# Side-chain changes at the interface of a minibinder and a phosphopantetheine-binding protein

The target was a phosphopantetheine-binding protein from Candidatus Rokubacteria bacterium, or possibly one domain of it: MNDVSREVYRIVGETLRVPPGELRPDLPIRAIPNAESIKMLTVILKVEKQFDVEIPDEATFGIETVGQFDELVQMLAAERAAANAR

The starting design was a helical minibinder of 92 residues: SEEVKRLIEEIIEALEKGDSENAKKTIEKLEKIDADNISKNDRWRIGQLALHVKDEFEDEEELANELLKIALGLYEKEGRLDIVEYVLELLN

Structure prediction before any mutation:
Amino acid sequence: MNDVSREVYRIVGETLRVPPGELRPDLPIRAIPNAESIKMLTVILKVEKQFDVEIPDEATFGIETVGQFDELVQMLAAERAAANAR
Amino acid sequence: SEEVKRLIEEIIEALEKGDSENAKKTIEKLEKIDADNISKNDRWRIGQLALHVKDEFEDEEELANELLKIALGLYEKEGRLDIVEYVLELLN
Repeated sequence: MNDVSREVYRIVGETLRVPPGELRPDLPIRAIPNAESIKMLTVILKVEKQFDVEIPDEATFGIETVGQFDELVQMLAAERAAANAR
Repeated sequence: SEEVKRLIEEIIEALEKGDSENAKKTIEKLEKIDADNISKNDRWRIGQLALHVKDEFEDEEELANELLKIALGLYEKEGRLDIVEYVLELLN
């Protein structure tokens, strides 16, 4: 697990209060009760601040699991890092 | 913008603590931000925030309506009248 993924899972788990044993890549987001609450906005905002990224609303439409959300954030963070290196 | 994201975060934190006064003051700061400095994504977030407040903080209906009015003004400027009409029916 790389540093980006470690931080994404930490933010999701702490903010949405997911038990550590249940916080796996295949965990469906709809199985997390707090993911339908205002706390999901907090997750998004914390991730955007941590990695200096913008998560488009359209990008979340096909995301079903925590692992897929993590992959989206990894992609955005990599694009940001590449842009900064130029 | 970073300012808009910070304000949204502060509103959520105040509401979760039951601090309606601080939530109201922060919403007033959000209302004063120039609409041209609010990204499409942040406009969506303000709308989502309003709906969550209405659904999850039922005794804060006034604050939810203030947030919704802010989001509606932004959607009208963007030309999304279909969303505006739908939201106005919810405010009913």

The site on the target ran along a helix bearing the hydrophobic residues Ile38, Leu41 and Leu45, with Ser37 and Lys39 near one end and Lys46, Glu48 and Lys49 near the other. Beside it lay an acidic loop containing Asp52 and Glu54. The binder approached this surface mainly with its first and third helices. All structures and effects described here were computed, and none was measured. Each trial altered the working design, meaning the best design found up to that point, and was compared with it.

## The polar margins and the third helix

Relative to the starting design, N41R was predicted to make the interaction with the target much weaker. Binder Asn41, on the third helix, had rested against target Glu54 and Pro56, hydrogen bonding to Glu54 and to the backbone of Ile55 and Asp57. The arginine variant could not be placed reliably on the target. A positive charge might seem suited to an acidic loop, but a short amide that fitted close to the backbone was probably hard to replace with so long a side chain.

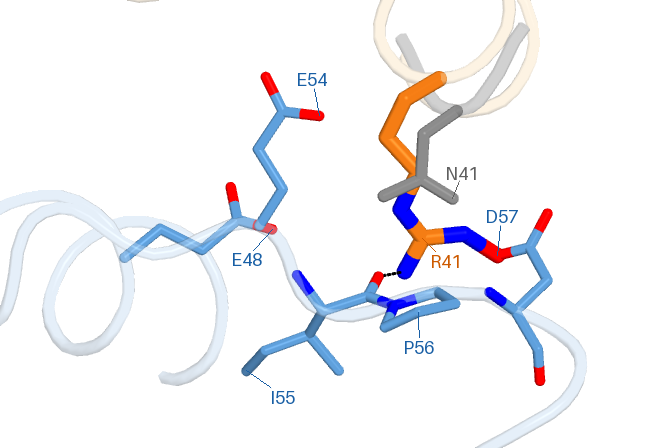
The N41R mutation beside target Glu48, Glu54, Ile55, Pro56 and Asp57, with the old side chain in gray, the new one in orange and target residues in blue. These views use one predicted model apiece and draw its polar contacts as dashes; a bond that most other predictions lack is treated as absent in the text.

The E16W variant was modelled as a worse binder than the working design. Binder Glu16, on the first helix, had formed a salt bridge with target Lys39, and with tryptophan there the arrangement of the complex became uncertain. The indole ring carries no charge to pair with lysine, and its bulk may also have been awkward at this margin.

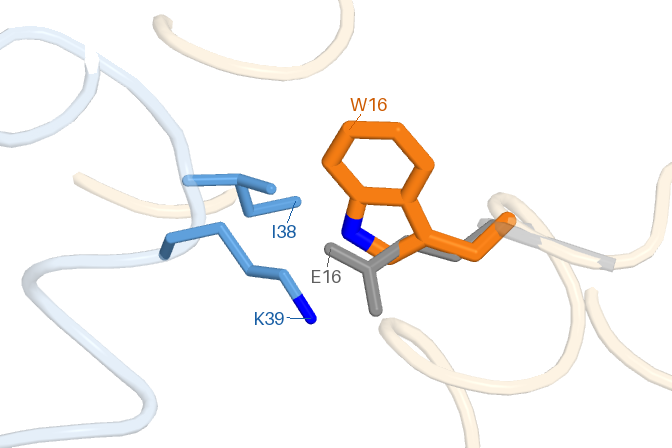
The E16W mutation with target Ile38 and Lys39.

Next to the working design, E16I+S39A+L49P was predicted to bind far worse. The mutations removed the salt bridge from binder Glu16 to target Lys39, the hydrogen bond from binder Ser39 to target Glu54, and the leucine that had lain against target Ile38 and Leu41. No dependable model of the complex emerged. Proline within the third helix could have disturbed its backbone, although the loss could not be assigned to any one change.

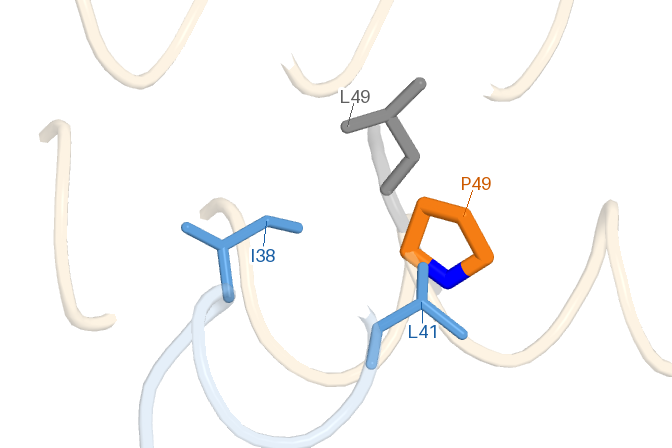
The L49P mutation with target Ile38 and Leu41.

Binding after R45K was predicted to improve. Binder Arg45, on the third helix, had formed a salt bridge with target Glu48 and a hydrogen bond to the backbone of Ile55. Lysine gave up the hydrogen bond but kept the salt bridge, and it also lay against target Leu41 and Leu45. Its slender, flexible chain apparently served both the hydrophobic surface and the acid beside it. The gain came even though binder Asn41 lost its contacts with target Pro56 and Asp57, and binder Gln48 parted from target Leu41. R45K was carried forward.

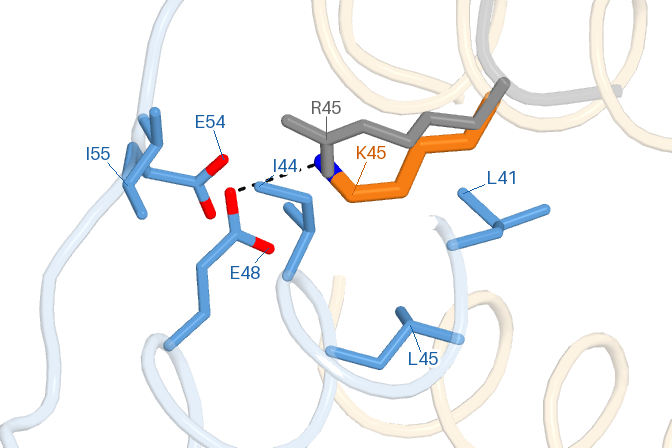
The R45K mutation among target Leu41, Ile44, Leu45, Glu48, Glu54 and Ile55.

## The surface around target Ile38 and Leu41

Against this working design, I8A+I12V+V53T was expected to be much the weaker binder. On the binder's first helix, Ile8 had covered target Leu45, and Ile12 had covered target Ile38 and Leu41. Binder Val53, on the third helix, had only grazed target Ile38. The variant had no well-defined position on the target. Shortening both isoleucines and making the valine polar plausibly eroded the hydrophobic centre, but their separate costs remained unknown.

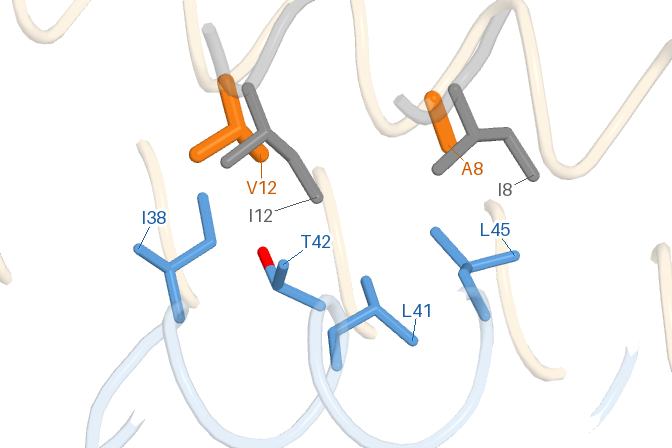
The I12V and I8A mutations with target Ile38, Leu41, Thr42 and Leu45, the variant being superimposed on the earlier design's pose.

V53W was predicted to weaken the interaction greatly. Tryptophan did not build on the slight contact of binder Val53 with target Ile38, and made no lasting contact with the target at all. Meanwhile, binder Lys5 and Ile8 came away from target Leu45, and binder Phe57 from target Ile38. These scattered losses suggested that accommodating the large ring had shifted the binder's helices.

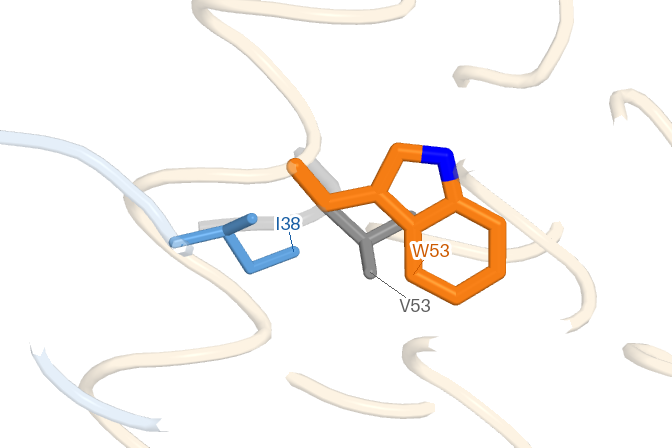
The V53W mutation with target Ile38.

The F57Y variant was computed to be a worse binder than the working design. Binder Phe57, in the loop after the third helix, had leaned on target Ile38, whereas tyrosine did not stay in contact with the target. The added hydroxyl may have favored a more solvent-exposed position, drawing the ring away from the isoleucine.

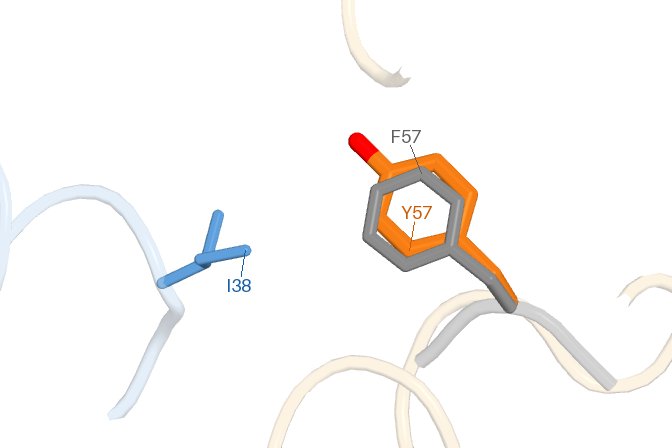
The F57Y mutation with target Ile38.

Next to the working design, the E56D variant was also predicted to bind worse. Binder Glu56, at the end of the third helix, had touched target Ser37 and hydrogen bonded to the backbone of Ile38. Aspartate did the same, so the contacts did not explain the decline. Its shorter reach or lower preference for helices may have contributed.

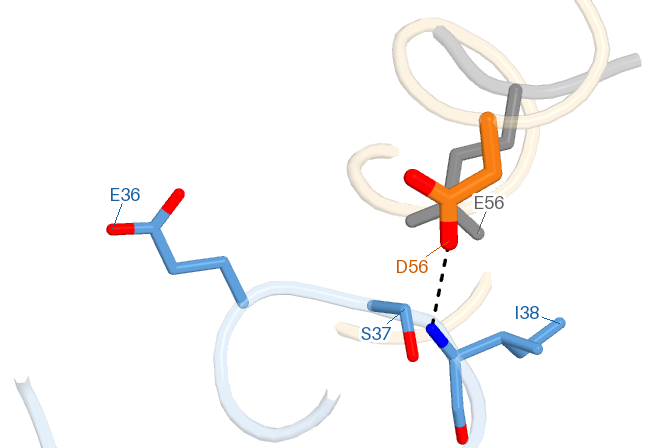
The E56D mutation with target Glu36, Ser37 and Ile38.

Predicted binding after N41L+E56P+F57Y fell sharply, and the model no longer settled on a clear complex. In the working design, binder Asn41 now hydrogen bonded to target Glu48 and Glu54, which a leucine side chain cannot do. Proline removed the carboxylate of binder Glu56 from its place by target Ser37 and Ile38, and the tyrosine replacing binder Phe57 had already been unfavorable alone. Any of these could have contributed.

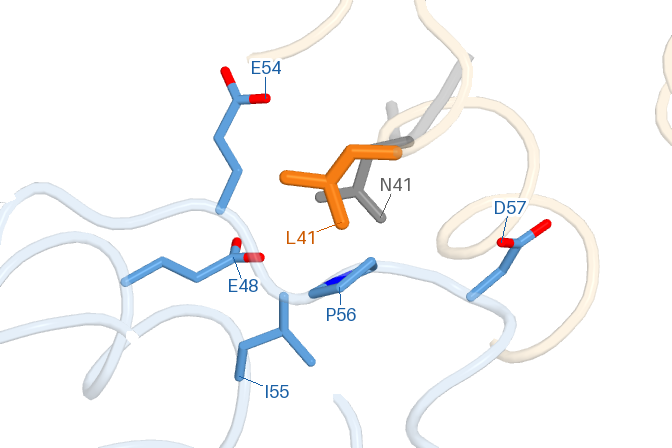
The N41L mutation with target Glu48, Glu54, Ile55, Pro56 and Asp57.

Compared with the working design, I12W was expected to be a far weaker binder. Binder Ile12 had fitted against target Ile38 and Leu41, and the tryptophan variant could not be docked with confidence. Because tryptophan is also hydrophobic, size and shape were the likelier problem at this central position.

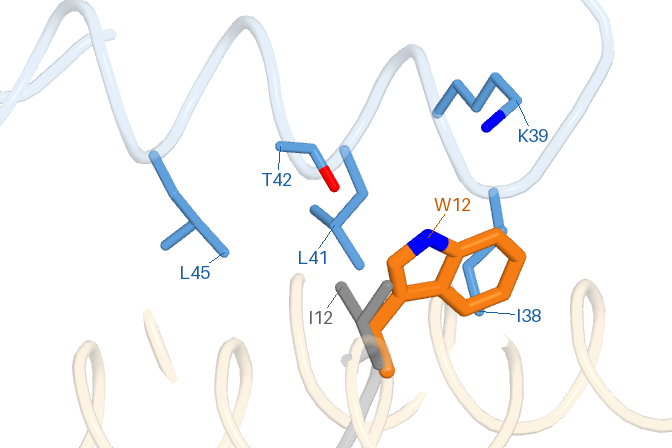
The I12W mutation with target Ile38, Lys39, Leu41, Thr42 and Leu45, the variant being superimposed on the earlier design's pose.

## The region around target Leu45 and Lys49, and the binder's scaffold

Relative to the working design, E2Q was predicted to strengthen the interaction. Binder Glu2, at the start of the first helix, had made no persistent contact with the target. Glutamine lay against target Lys49 and hydrogen bonded to Asp52, probably because a neutral amide can donate a hydrogen bond to an acid that would repel glutamate. Binder Lys5 also gained packing against target Glu48 and Lys49, although binder Asp42 came close to the like charge of target Glu48. E2Q joined the working design.

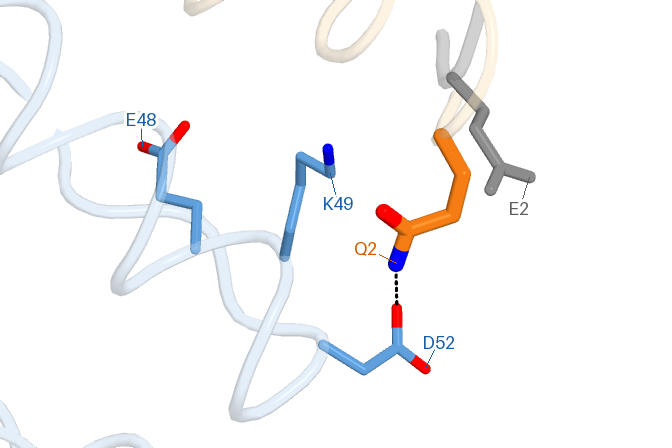
The E2Q mutation with target Glu48, Lys49 and Asp52.

The E9N variant was modelled as a much worse binder. By this stage binder Glu9, on the first helix, rested on target Lys46 and formed a salt bridge with Lys49. Asparagine only brushed target Thr42 and Leu45. Binder Gln2 also lost its hold on target Lys49 and Asp52, and binder Lys5 its packing against target Glu48. A short polar residue seemed unable to reach the lysines or to cover the nonpolar surface below them.

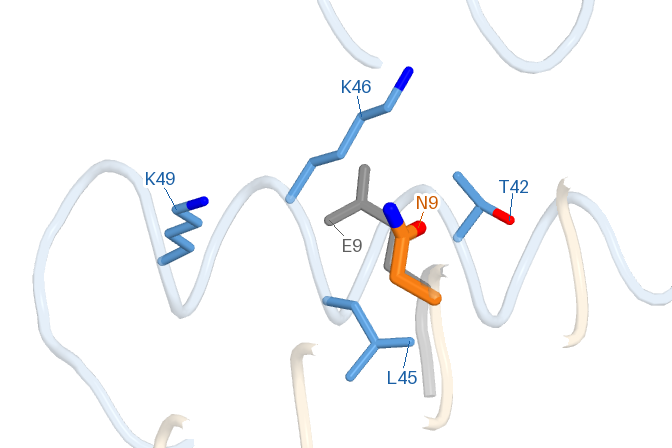
The E9N mutation with target Thr42, Leu45, Lys46 and Lys49.

Next to the working design, K45F was predicted to bind far worse. Binder Lys45 had stretched across target Leu41, Ile44 and Leu45 while pairing with Glu48. Phenylalanine contacted target Met40, Leu41 and Ile44, with the binder now in a different orientation. The ring found hydrophobic partners, but the lost salt bridge may have been important in holding the original alignment.

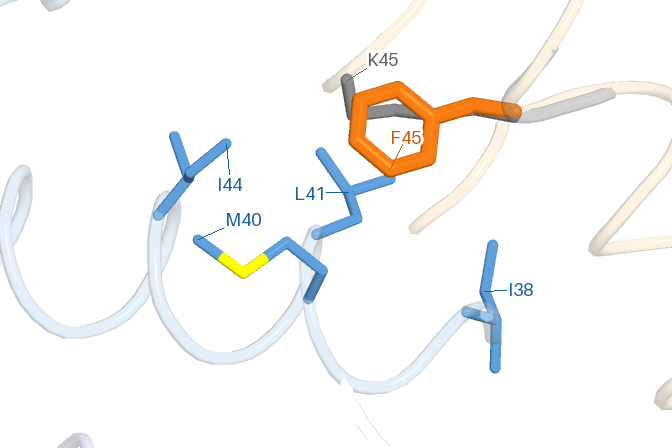
The K45F mutation with target Ile38, Met40, Leu41 and Ile44, the old binder being superimposed on the new pose.

Binding after I83P was computed to improve. Position 83 lay in the binder's fifth helix, and neither isoleucine nor proline maintained contact with the target, so the interface offered no explanation. An indirect effect on the binder's fold was possible. I83P was retained.

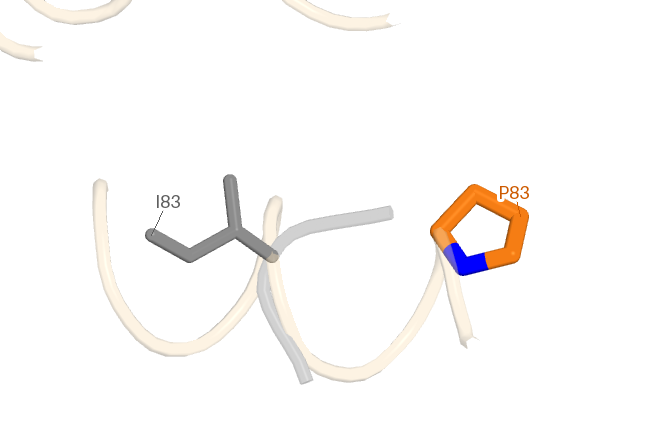
The I83P mutation, with the old binder superimposed on the new pose and no target residue near enough to be drawn.

Against the updated working design, K5W was expected to be much the weaker binder. Binder Lys5, on the first helix, had packed against target Leu45, Glu48 and Lys49 and formed salt bridges with Glu48 and Glu54. With tryptophan, no trustworthy arrangement was found. As at binder position 45, an aromatic ring apparently could not replace a nonpolar chain tipped with a positive charge.

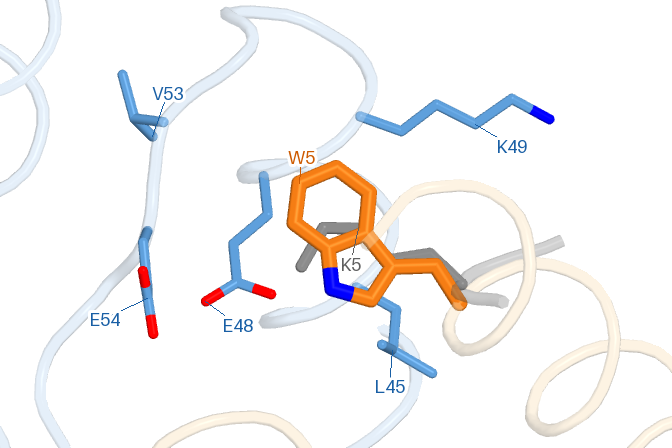
The K5W mutation with target Leu45, Glu48, Lys49, Val53 and Glu54.

Q2D was predicted to make the interaction weaker. Binder Gln2 touched target Lys49 and Asp52 only lightly in the current model, but aspartate lost even that contact, and a salt bridge between binder Glu9 and target Lys46 disappeared. Both acids tried at position 2 had thus fared worse than glutamine, consistent with repulsion from target Asp52.

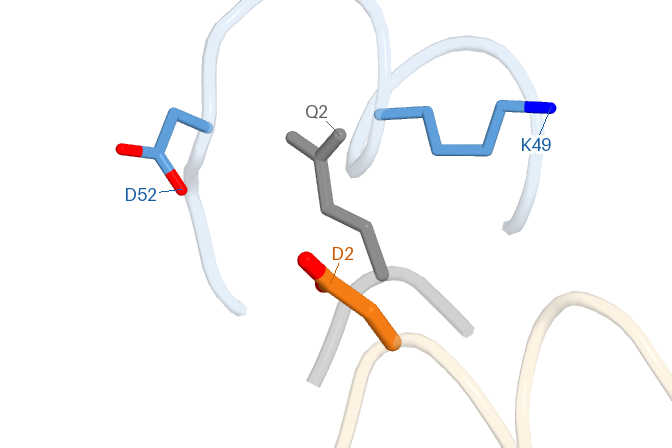
The Q2D mutation with target Lys49 and Asp52.

The R6V+E9M+E13I variant, altered along the first helix, was modelled as a better binder than the working design. Binder Arg6 had scarcely reached target Lys49, whereas valine packed against it and brought no competing positive charge. Binder Glu9 had lain on target Leu45 and Lys49, with salt bridges to Lys46 and Lys49. Methionine gave up those bridges and packed against target Leu45 and Lys46. Binder position 13 stayed clear of the target as either residue.

Elsewhere, binder Ser39 and Asn41 regained contacts with target Glu54, while binder Trp44 left target Asp57. Nonpolar contact with the lysine chains may have compensated for the lost charge pairs, though no mutation was isolated. All three were kept.

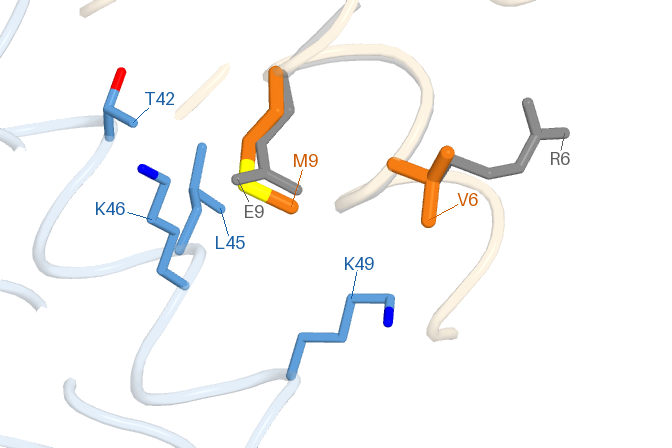
The E9M and R6V mutations with target Thr42, Leu45, Lys46 and Lys49.

## The complete interface

The best design overall combined E2Q+R6V+E9M+E13I+R45K+I83P: SQEVKVLIMEIIIALEKGDSENAKKTIEKLEKIDADNISKNDRWKIGQLALHVKDEFEDEEELANELLKIALGLYEKEGRLDPVEYVLELLN

Its interface was modelled with confidence, and it was predicted to bind far better than the starting design.

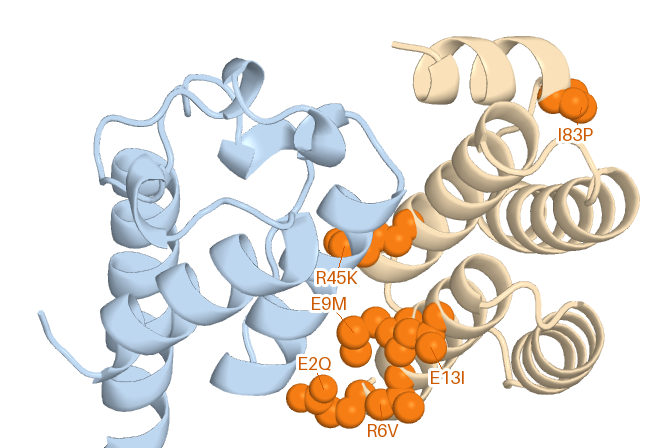
The whole final complex, with the target in pale blue, the binder in pale orange and the side chains that differ from the start as orange spheres.

The predictions favored a closely fitted hydrophobic centre, with binder Ile8, Ile12, Leu49 and Phe57 covering target Ile38, Leu41 and Leu45. They favored lysines at binder positions 5 and 45, whose chains crossed this surface and paired with target Glu48. Position 9 appeared to need length, as glutamate or methionine, and Val6 and Met9 were favored as part of a combined change.

At the margins, the models preferred neutral Gln2 beside target Asp52, the compact amide of Asn41 near target Glu48 and Glu54, Glu16 opposite target Lys39, and Glu56 at the backbone of target Ile38. They disfavored aromatic replacements at binder positions 5, 12, 16, 45 and 53, tyrosine at 57, arginine at 41, an acid at 2, and shorter polar residues at 9 and 56.